The target was a DUF4252 domain-containing protein from Bacteroidota.

Target sequence: MKIHTRLLFFLMTTSSFALAQKTDNRVADNLKALSFKYEIQSEDGTFKFTVPIGKRTQTVFIESTISSYDKLEMREIYSIVHQSPHIPDQSRLVKLLMDNAQKKIGAWEIVYEGSEYFIIFTAKVPANADASDMKSAIDIVAASSDGMEQQLFATDEW

Starting minibinder sequence: SMSRREKALAYVRRQIASARENLGSGGPESEEERRATERYLADAEELERELASATDEEAIAALRELLKDNGFRLKYINAIISKVER

A model of the two together, with the target as the first chain:
């Protein structure tokens, strides 16, 4: 009895330690407080969840990894809206840049990865942002990304 | 509806078509970009053949490896897999 109980307890605690070493519990605590149903990517501890927007959805990611500049510790919250081997046309590039000027937090990025261009909206918040501040950033990422996916591509894939 | 293997196969087929179109239109502006696109296409064609007999789990893992081997950072791999599994 004791050996089987100890083995089961050890296995459960070992699994929790391995996942927790990649995962930042501050994000988990905030998402639980916000009642988001999330998944954790085992490869890097990134949080993933979907945000419903009417009949549409948008997938949002929150990194466990922190970016630092001097004493500023920042966390990325992002969503992708497009993938293509082609650079977006000039009209789309202008719309993305003009939209950047309107955002209070976050910005559009175009990134070349592998052989593909990605359009991504990224917001950066303090690494220790509370649930309320994180909710605001999640909302702007989801709404901006869903809106631009619809406006530029008329898709609901991301 | 489609299994995860079938969704992965659909994604790989779209990537094959997209890479062929890009190469055929002279889209890559440098020899380095052309070679990278050619490698990605060849790897995607091999994966397409392997997916016929893959389980769902094998298909997703192989798609992750295709992307990793072709210069996608983990952030973008996670997003692509999430889209495929959606």

All structures and binding effects described here are model predictions, and experiments might show something different.

The first mutant, K83N, was predicted to bind far worse than the starting design. In helix 4 of the binder, K83 had rested against target E157 and W158, whereas the shorter asparagine reached only W158. The binder also settled into a different position, with helix 1 losing its contacts to target P85 and H86. The local loss at E157 seemed small for so large an effect, and the change was discarded.

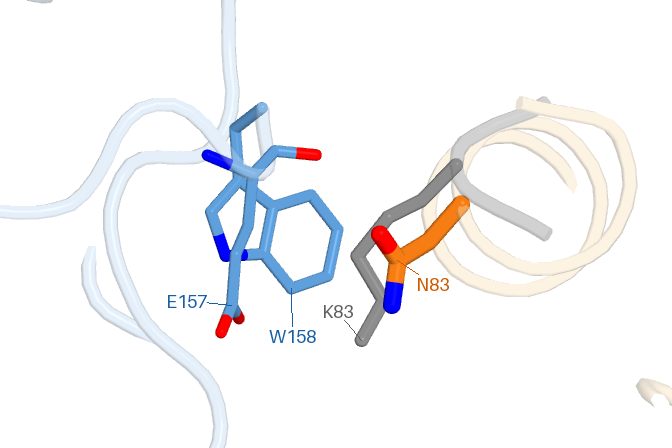
K83N beside target E157 and W158, with the old side chain in gray, the new one in orange and target residues in blue. Here and below, any dashes link polar atoms that lie close in one sampled model; the description keeps to bonds found in a majority of the models.

Y76N also made the modelled interaction much weaker. Binder Y76, in helix 4, had lain across target I80, V111, E113 and F118, a largely hydrophobic patch well suited to an aromatic ring. Asparagine formed a hydrogen bond to E113 and still touched F118, but left I80 and V111. Helix 1 moved from target P85 and H86 toward S115 and E116. The new polar contacts apparently could not replace the burial of the ring, so the starting design was retained.

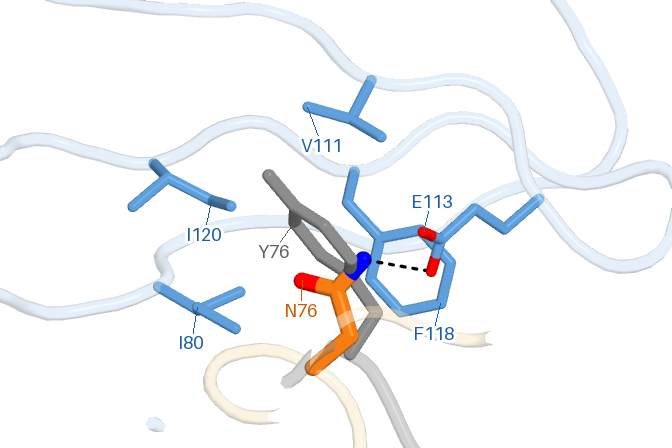
Y76N with target I80, V111, E113, F118 and I120.

S18E+E33Q outperformed the starting design in silico. In binder helix 2, E33 had only grazed target Y112, while Q33 lay against it and hydrogen-bonded to target Y117. A neutral amide may sit more comfortably beside these rings than a carboxylate. In helix 1, E18 kept the contact that serine had made with target P85, despite coming near the like charge of target E116. Binder R14 also gained a salt bridge to target E157, and binder Y11 and Y40 made new contacts with target Q83 and E116, respectively. Neither change could be credited alone, and both were carried forward in the best design so far.

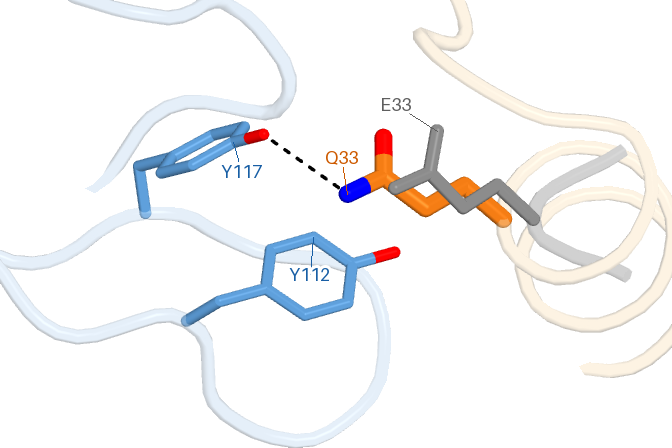
E33Q with target Y112 and Y117, the earlier binder laid onto the new pose.

Y76R+A79L was computed to be strongly unfavorable and was rejected. The model could not place this binder reliably, so no new contacts could be read. Arginine brought a charge to the hydrophobic patch that Y76 had covered, and leucine added bulk where binder A79 had fitted against target F61 and I80. Either could have disrupted the seating of helix 4.

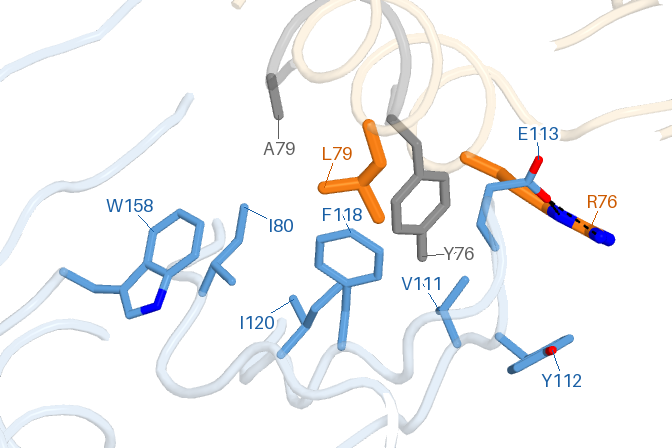
Y76R+A79L with target I80, V111, Y112, E113, F118, I120 and W158.

With Q33Y+L74R, predicted binding was reduced relative to the best design so far. Binder Y33 still touched target Y112 but lacked the hydrogen bond to Y117, and binder E29 lost contact with target I87. In helix 4, R74 stayed against target E43 and D44 and added a hydrogen bond to the E43 backbone, but formed no salt bridge with either acid. The losses around position 33 offered a plausible explanation, although the arginine could not be excluded. Neither change was kept.

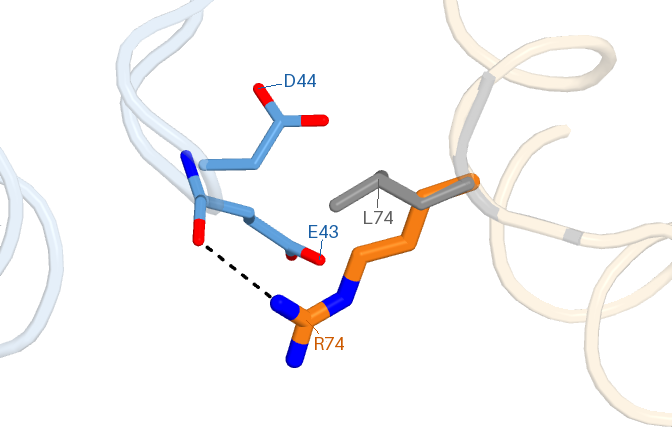
L74R with target E43 and D44.

L47Y+E50V left predicted binding essentially unchanged. Both positions lay in binder helix 2, and neither touched the target consistently before or after the changes. A larger ring and the removal of a charge thus had no evident partner to affect, and the pair was not adopted.

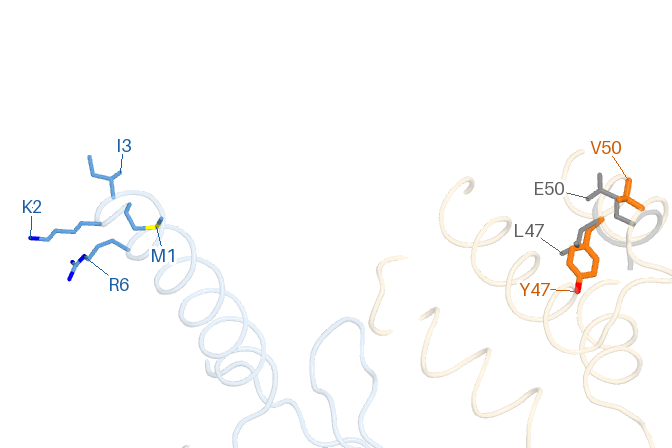
L47Y+E50V with target M1, K2, I3 and R6.

A62G was likewise computed to be about neutral. This position in binder helix 3 made no lasting contact with the target as alanine or as glycine. Glycine generally destabilizes helices, but no such cost was apparent here, and the best design so far kept its alanine.

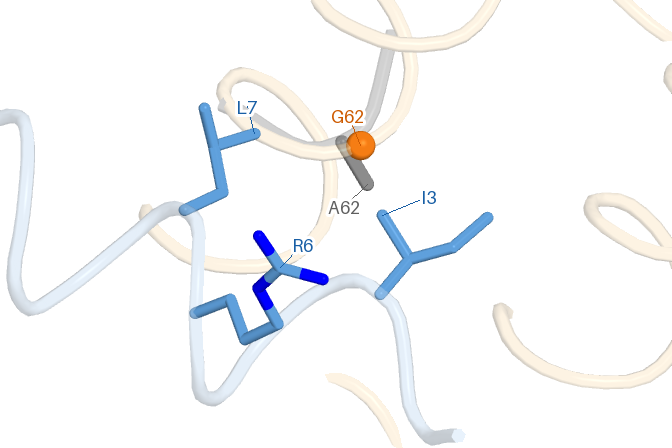
A62G with target I3, R6 and L7.

For E50S+K83A, the modelled interaction was about as strong as before, and the pair was not taken up. Binder position 50 again made no regular contact. K83, which in the best design so far also formed a salt bridge with target E157, gave way to an alanine that touched only target W158. Since asparagine had retained the same contact, losing E157 was unlikely to explain the result for K83N. Alanine's greater preference for helices may have mattered, though the two mutants also differed elsewhere.

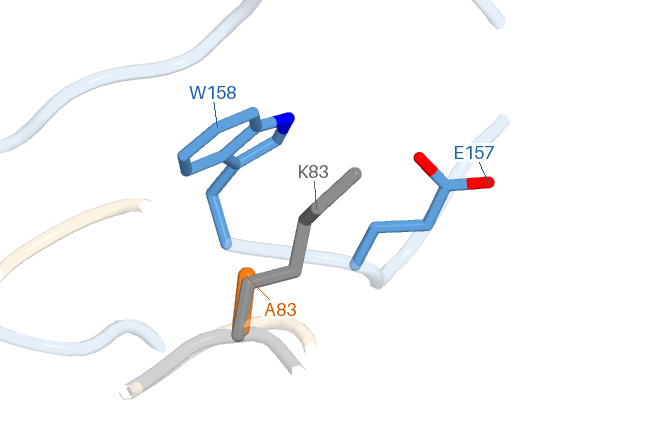
K83A with target E157 and W158.

L74A made little difference to predicted binding. The binder's leucine had lain against target E43 and D44, and alanine reached only D44. Meanwhile, binder K68 gained a salt bridge to E43 and binder N78 came against target F61. These gains may have offset the loss, or a large hydrophobic side chain may have contributed little beside acidic residues. Leucine was retained.

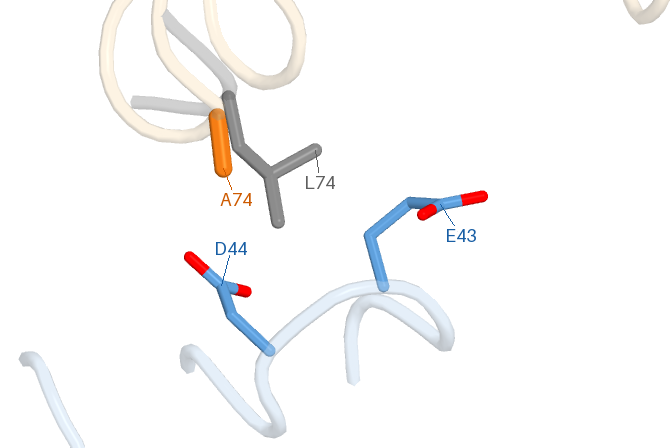
L74A with target E43 and D44.

E29Q performed about as well in silico as the best design so far and was set aside. In the loop before binder helix 2, E29 had touched target I87, whereas glutamine merely brushed target Y117. Neither the charge nor the I87 contact therefore appeared important, which made that contact a less likely cause of the decline with Q33Y+L74R.

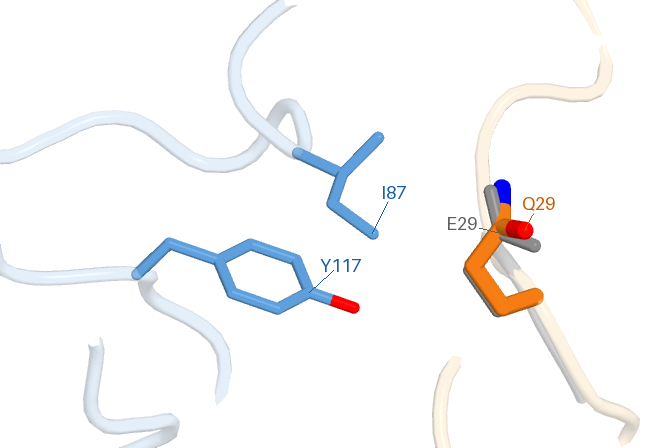
E29Q with target I87 and Y117.

R14E+R64L was predicted to bind far worse, and the model found no dependable arrangement for the complex. Binder R14 in helix 1 had formed a salt bridge with target E157, and R64 in helix 3 another with target E43. Reversing one charge and removing the other probably spoiled the match to this acidic surface, although their shares could not be separated. Both arginines stayed.

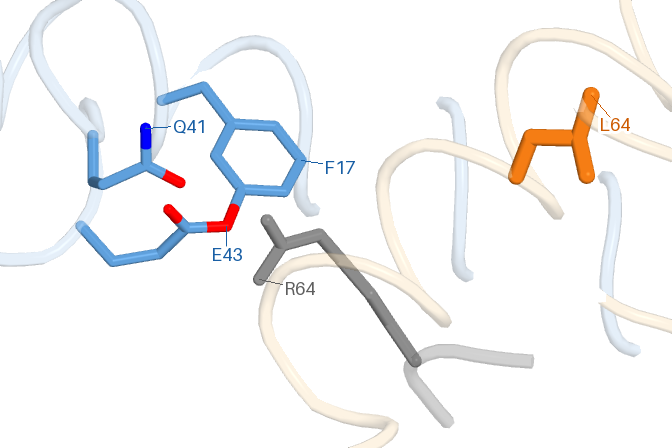
R64L with target F17, Q41 and E43, the mutant laid onto the earlier design's pose.

N78L improved predicted binding. In binder helix 4, N78 had by this stage touched only target Q41, while leucine lay against both Q41 and E43. Binder K75 also gained a salt bridge to target E63, although binder R86 lost some contact with target E157. Leucine can cover the methylene groups of glutamine and glutamate and favors helices more than asparagine does, and either property might have helped. This mutant became the best design so far.

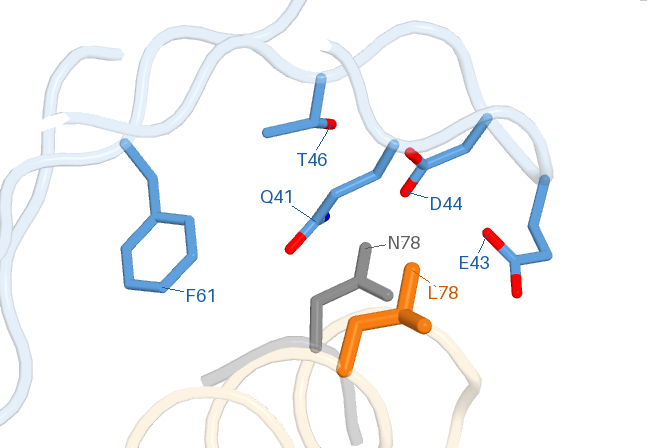
N78L with target Q41, E43, D44, T46 and F61.

Y11H+Y76L underperformed it in silico by a wide margin and was dropped. In binder helix 1, Y11 had both leaned on and hydrogen-bonded to target Q83, which histidine scarcely reached. L76 kept target E113 and F118 but lost I80, V111 and I120, all touched by tyrosine in the best design so far. Binder F72 also lost contact with E113. Hydrophobicity alone seemed insufficient to span the patch, though the change at position 11 could also have caused the decline.

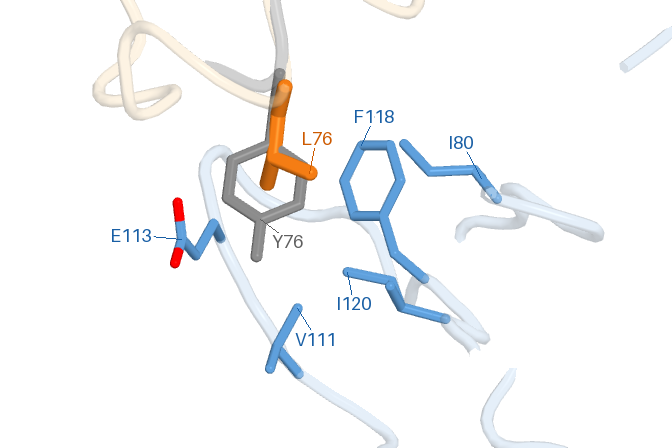
Y76L with target I80, V111, E113, F118 and I120.

The modelled interaction became weaker with N22Q+R73K, which was not kept. At the end of binder helix 1, Q22 preserved the contacts with target P85 and H86, including the hydrogen bond to H86, and added one to the P85 backbone. In the loop before helix 4, K73 reproduced arginine's backbone hydrogen bond, side-chain contact and salt bridge with target E113. The contacts did not explain this result.

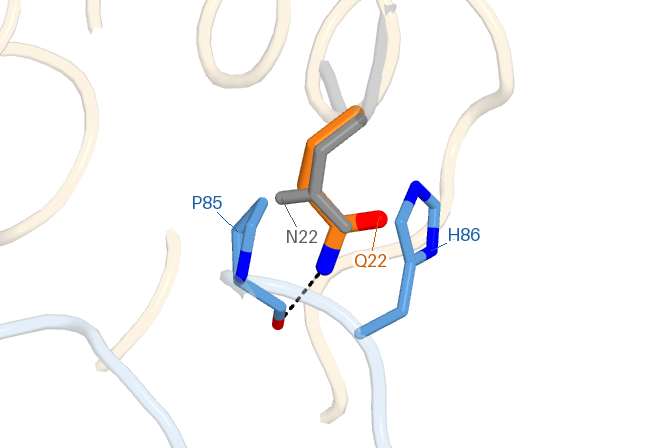
N22Q with target P85 and H86.

Y11V was computed to be highly unfavorable and was discarded. The short, branched valine made no stable contact with the target, giving up tyrosine's hold on target Q83. The binder was repositioned, with its R14 switching from target E157 to E116 and its E21 and N22 losing contacts with target H86 and P85, respectively. This single change suggested that Y11 helped to locate helix 1, consistent with the poor result of the histidine-containing mutant.

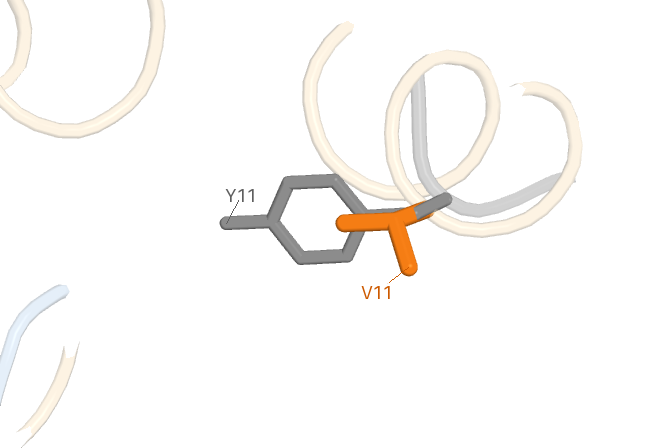
Y11V with the earlier binder laid onto the new pose and no target residue near enough to be drawn.

R14E+N22G reduced predicted binding and was also left behind. Binder E14 faced target E157, replacing a salt bridge with likely repulsion. G22, lacking a side chain, hardly met target P85 and H86 and lost the hydrogen bond to H86, while binder Y11 no longer lay against target Q83. Both mutants carrying R14E had now declined, which was consistent with a preference for positive charge there, but neither isolated it.

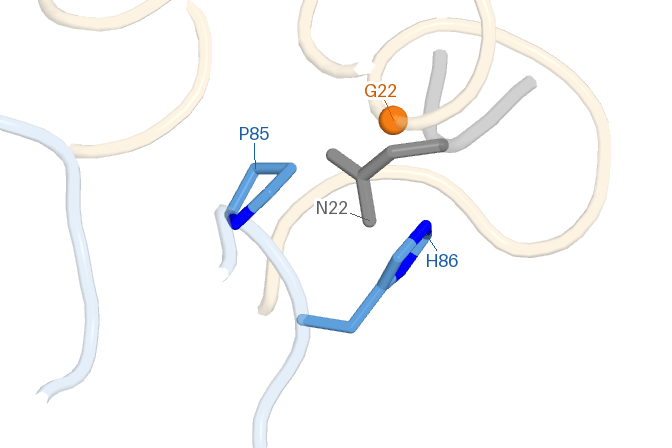
N22G with target P85 and H86.

Y11R+Y76F was predicted to bind much worse than the best design so far and was rejected. Binder R11 kept a hydrogen bond to target Q83 and gained a salt bridge with target E116, but no longer rested on Q83. F76 retained target V111, E113, F118 and I120 while losing I80. The binder again moved, and helix 1 lost contacts with target E157, H86 and P85. Because Y11V alone had caused a similar displacement, this result did not establish a need for the hydroxyl of Y76.

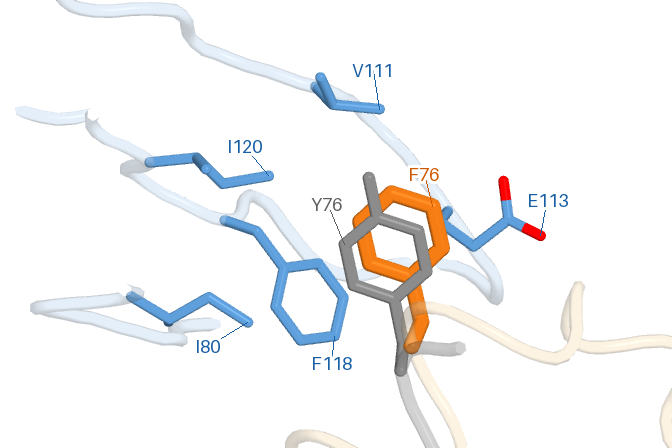
Y76F with target I80, V111, E113, F118 and I120.

With F72N+A79D, predicted binding was greatly reduced, and no trustworthy model of the complex emerged. In the loop before helix 4, binder F72 had spread over target E113, G114, E116 and F118, a surface that asparagine would cover poorly. Aspartate put a charge where binder A79 had met the ring of target F61. Either change could have been costly, and neither was adopted.

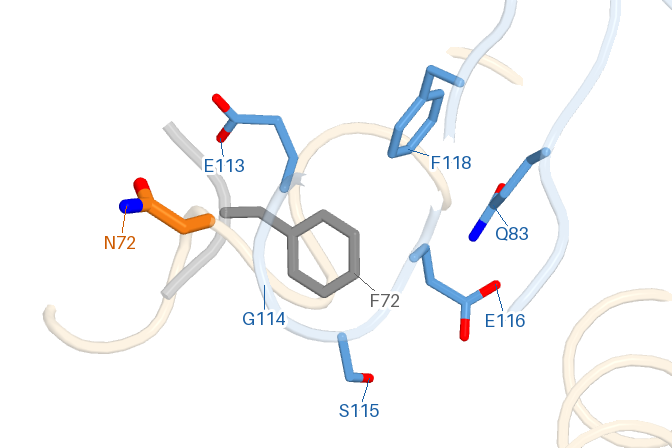
F72N with target Q83, E113, G114, S115, E116 and F118, the mutant laid onto the earlier design's pose.

The best design overall carried S18E+E33Q+N78L. It was predicted to bind better than the starting design, and its interface was modelled with confidence.

Final sequence: SMSRREKALAYVRRQIAEARENLGSGGPESEEQRRATERYLADAEELERELASATDEEAIAALRELLKDNGFRLKYILAIISKVER

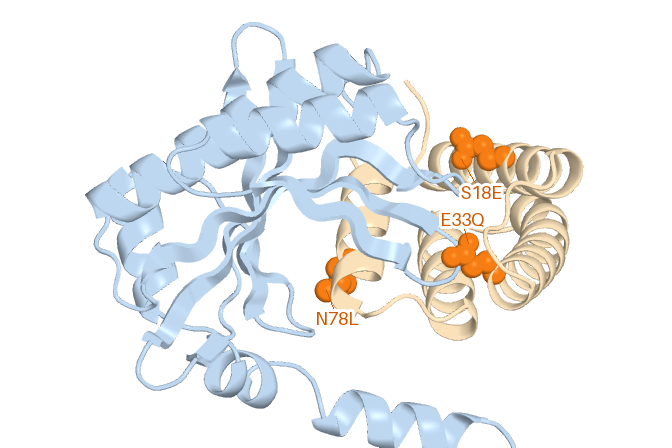
The final complex, with the target in pale blue, the binder in pale orange and side chains differing from the start as orange spheres.

Overall, the predictions favored a binder that laid helix 4 and its preceding loop across the target's strands. Tyrosine at binder position 76 covered the patch around target I80, V111, F118 and I120, and leucine at 78 suited target Q41 and E43. An aromatic F72 near target F118 and a small A79 against target F61 also appeared preferable, though they were tested only in pairs. On helix 1, the predictions favored tyrosine at 11 against target Q83 and, less certainly, asparagine at 22 beside target P85 and H86. Glutamine at 33, by target Y112 and Y117, was favored together with glutamate at 18. Basic residues at binder positions 14, 64, 73 and 75 matched the target's acids, although the importance of each was not isolated.

Binder positions 29, 47, 50 and 62 tolerated the changes tried, and 74 and 83 accepted alanine. The predictions argued most clearly against a small polar residue at 76, a short side chain at 11 and asparagine at 83, and more tentatively against bulk or charge at 79 and an acid at 14. Extra hydrogen bonds or salt bridges did not rescue predicted binding when aromatic contacts were lost and helix 1 was displaced.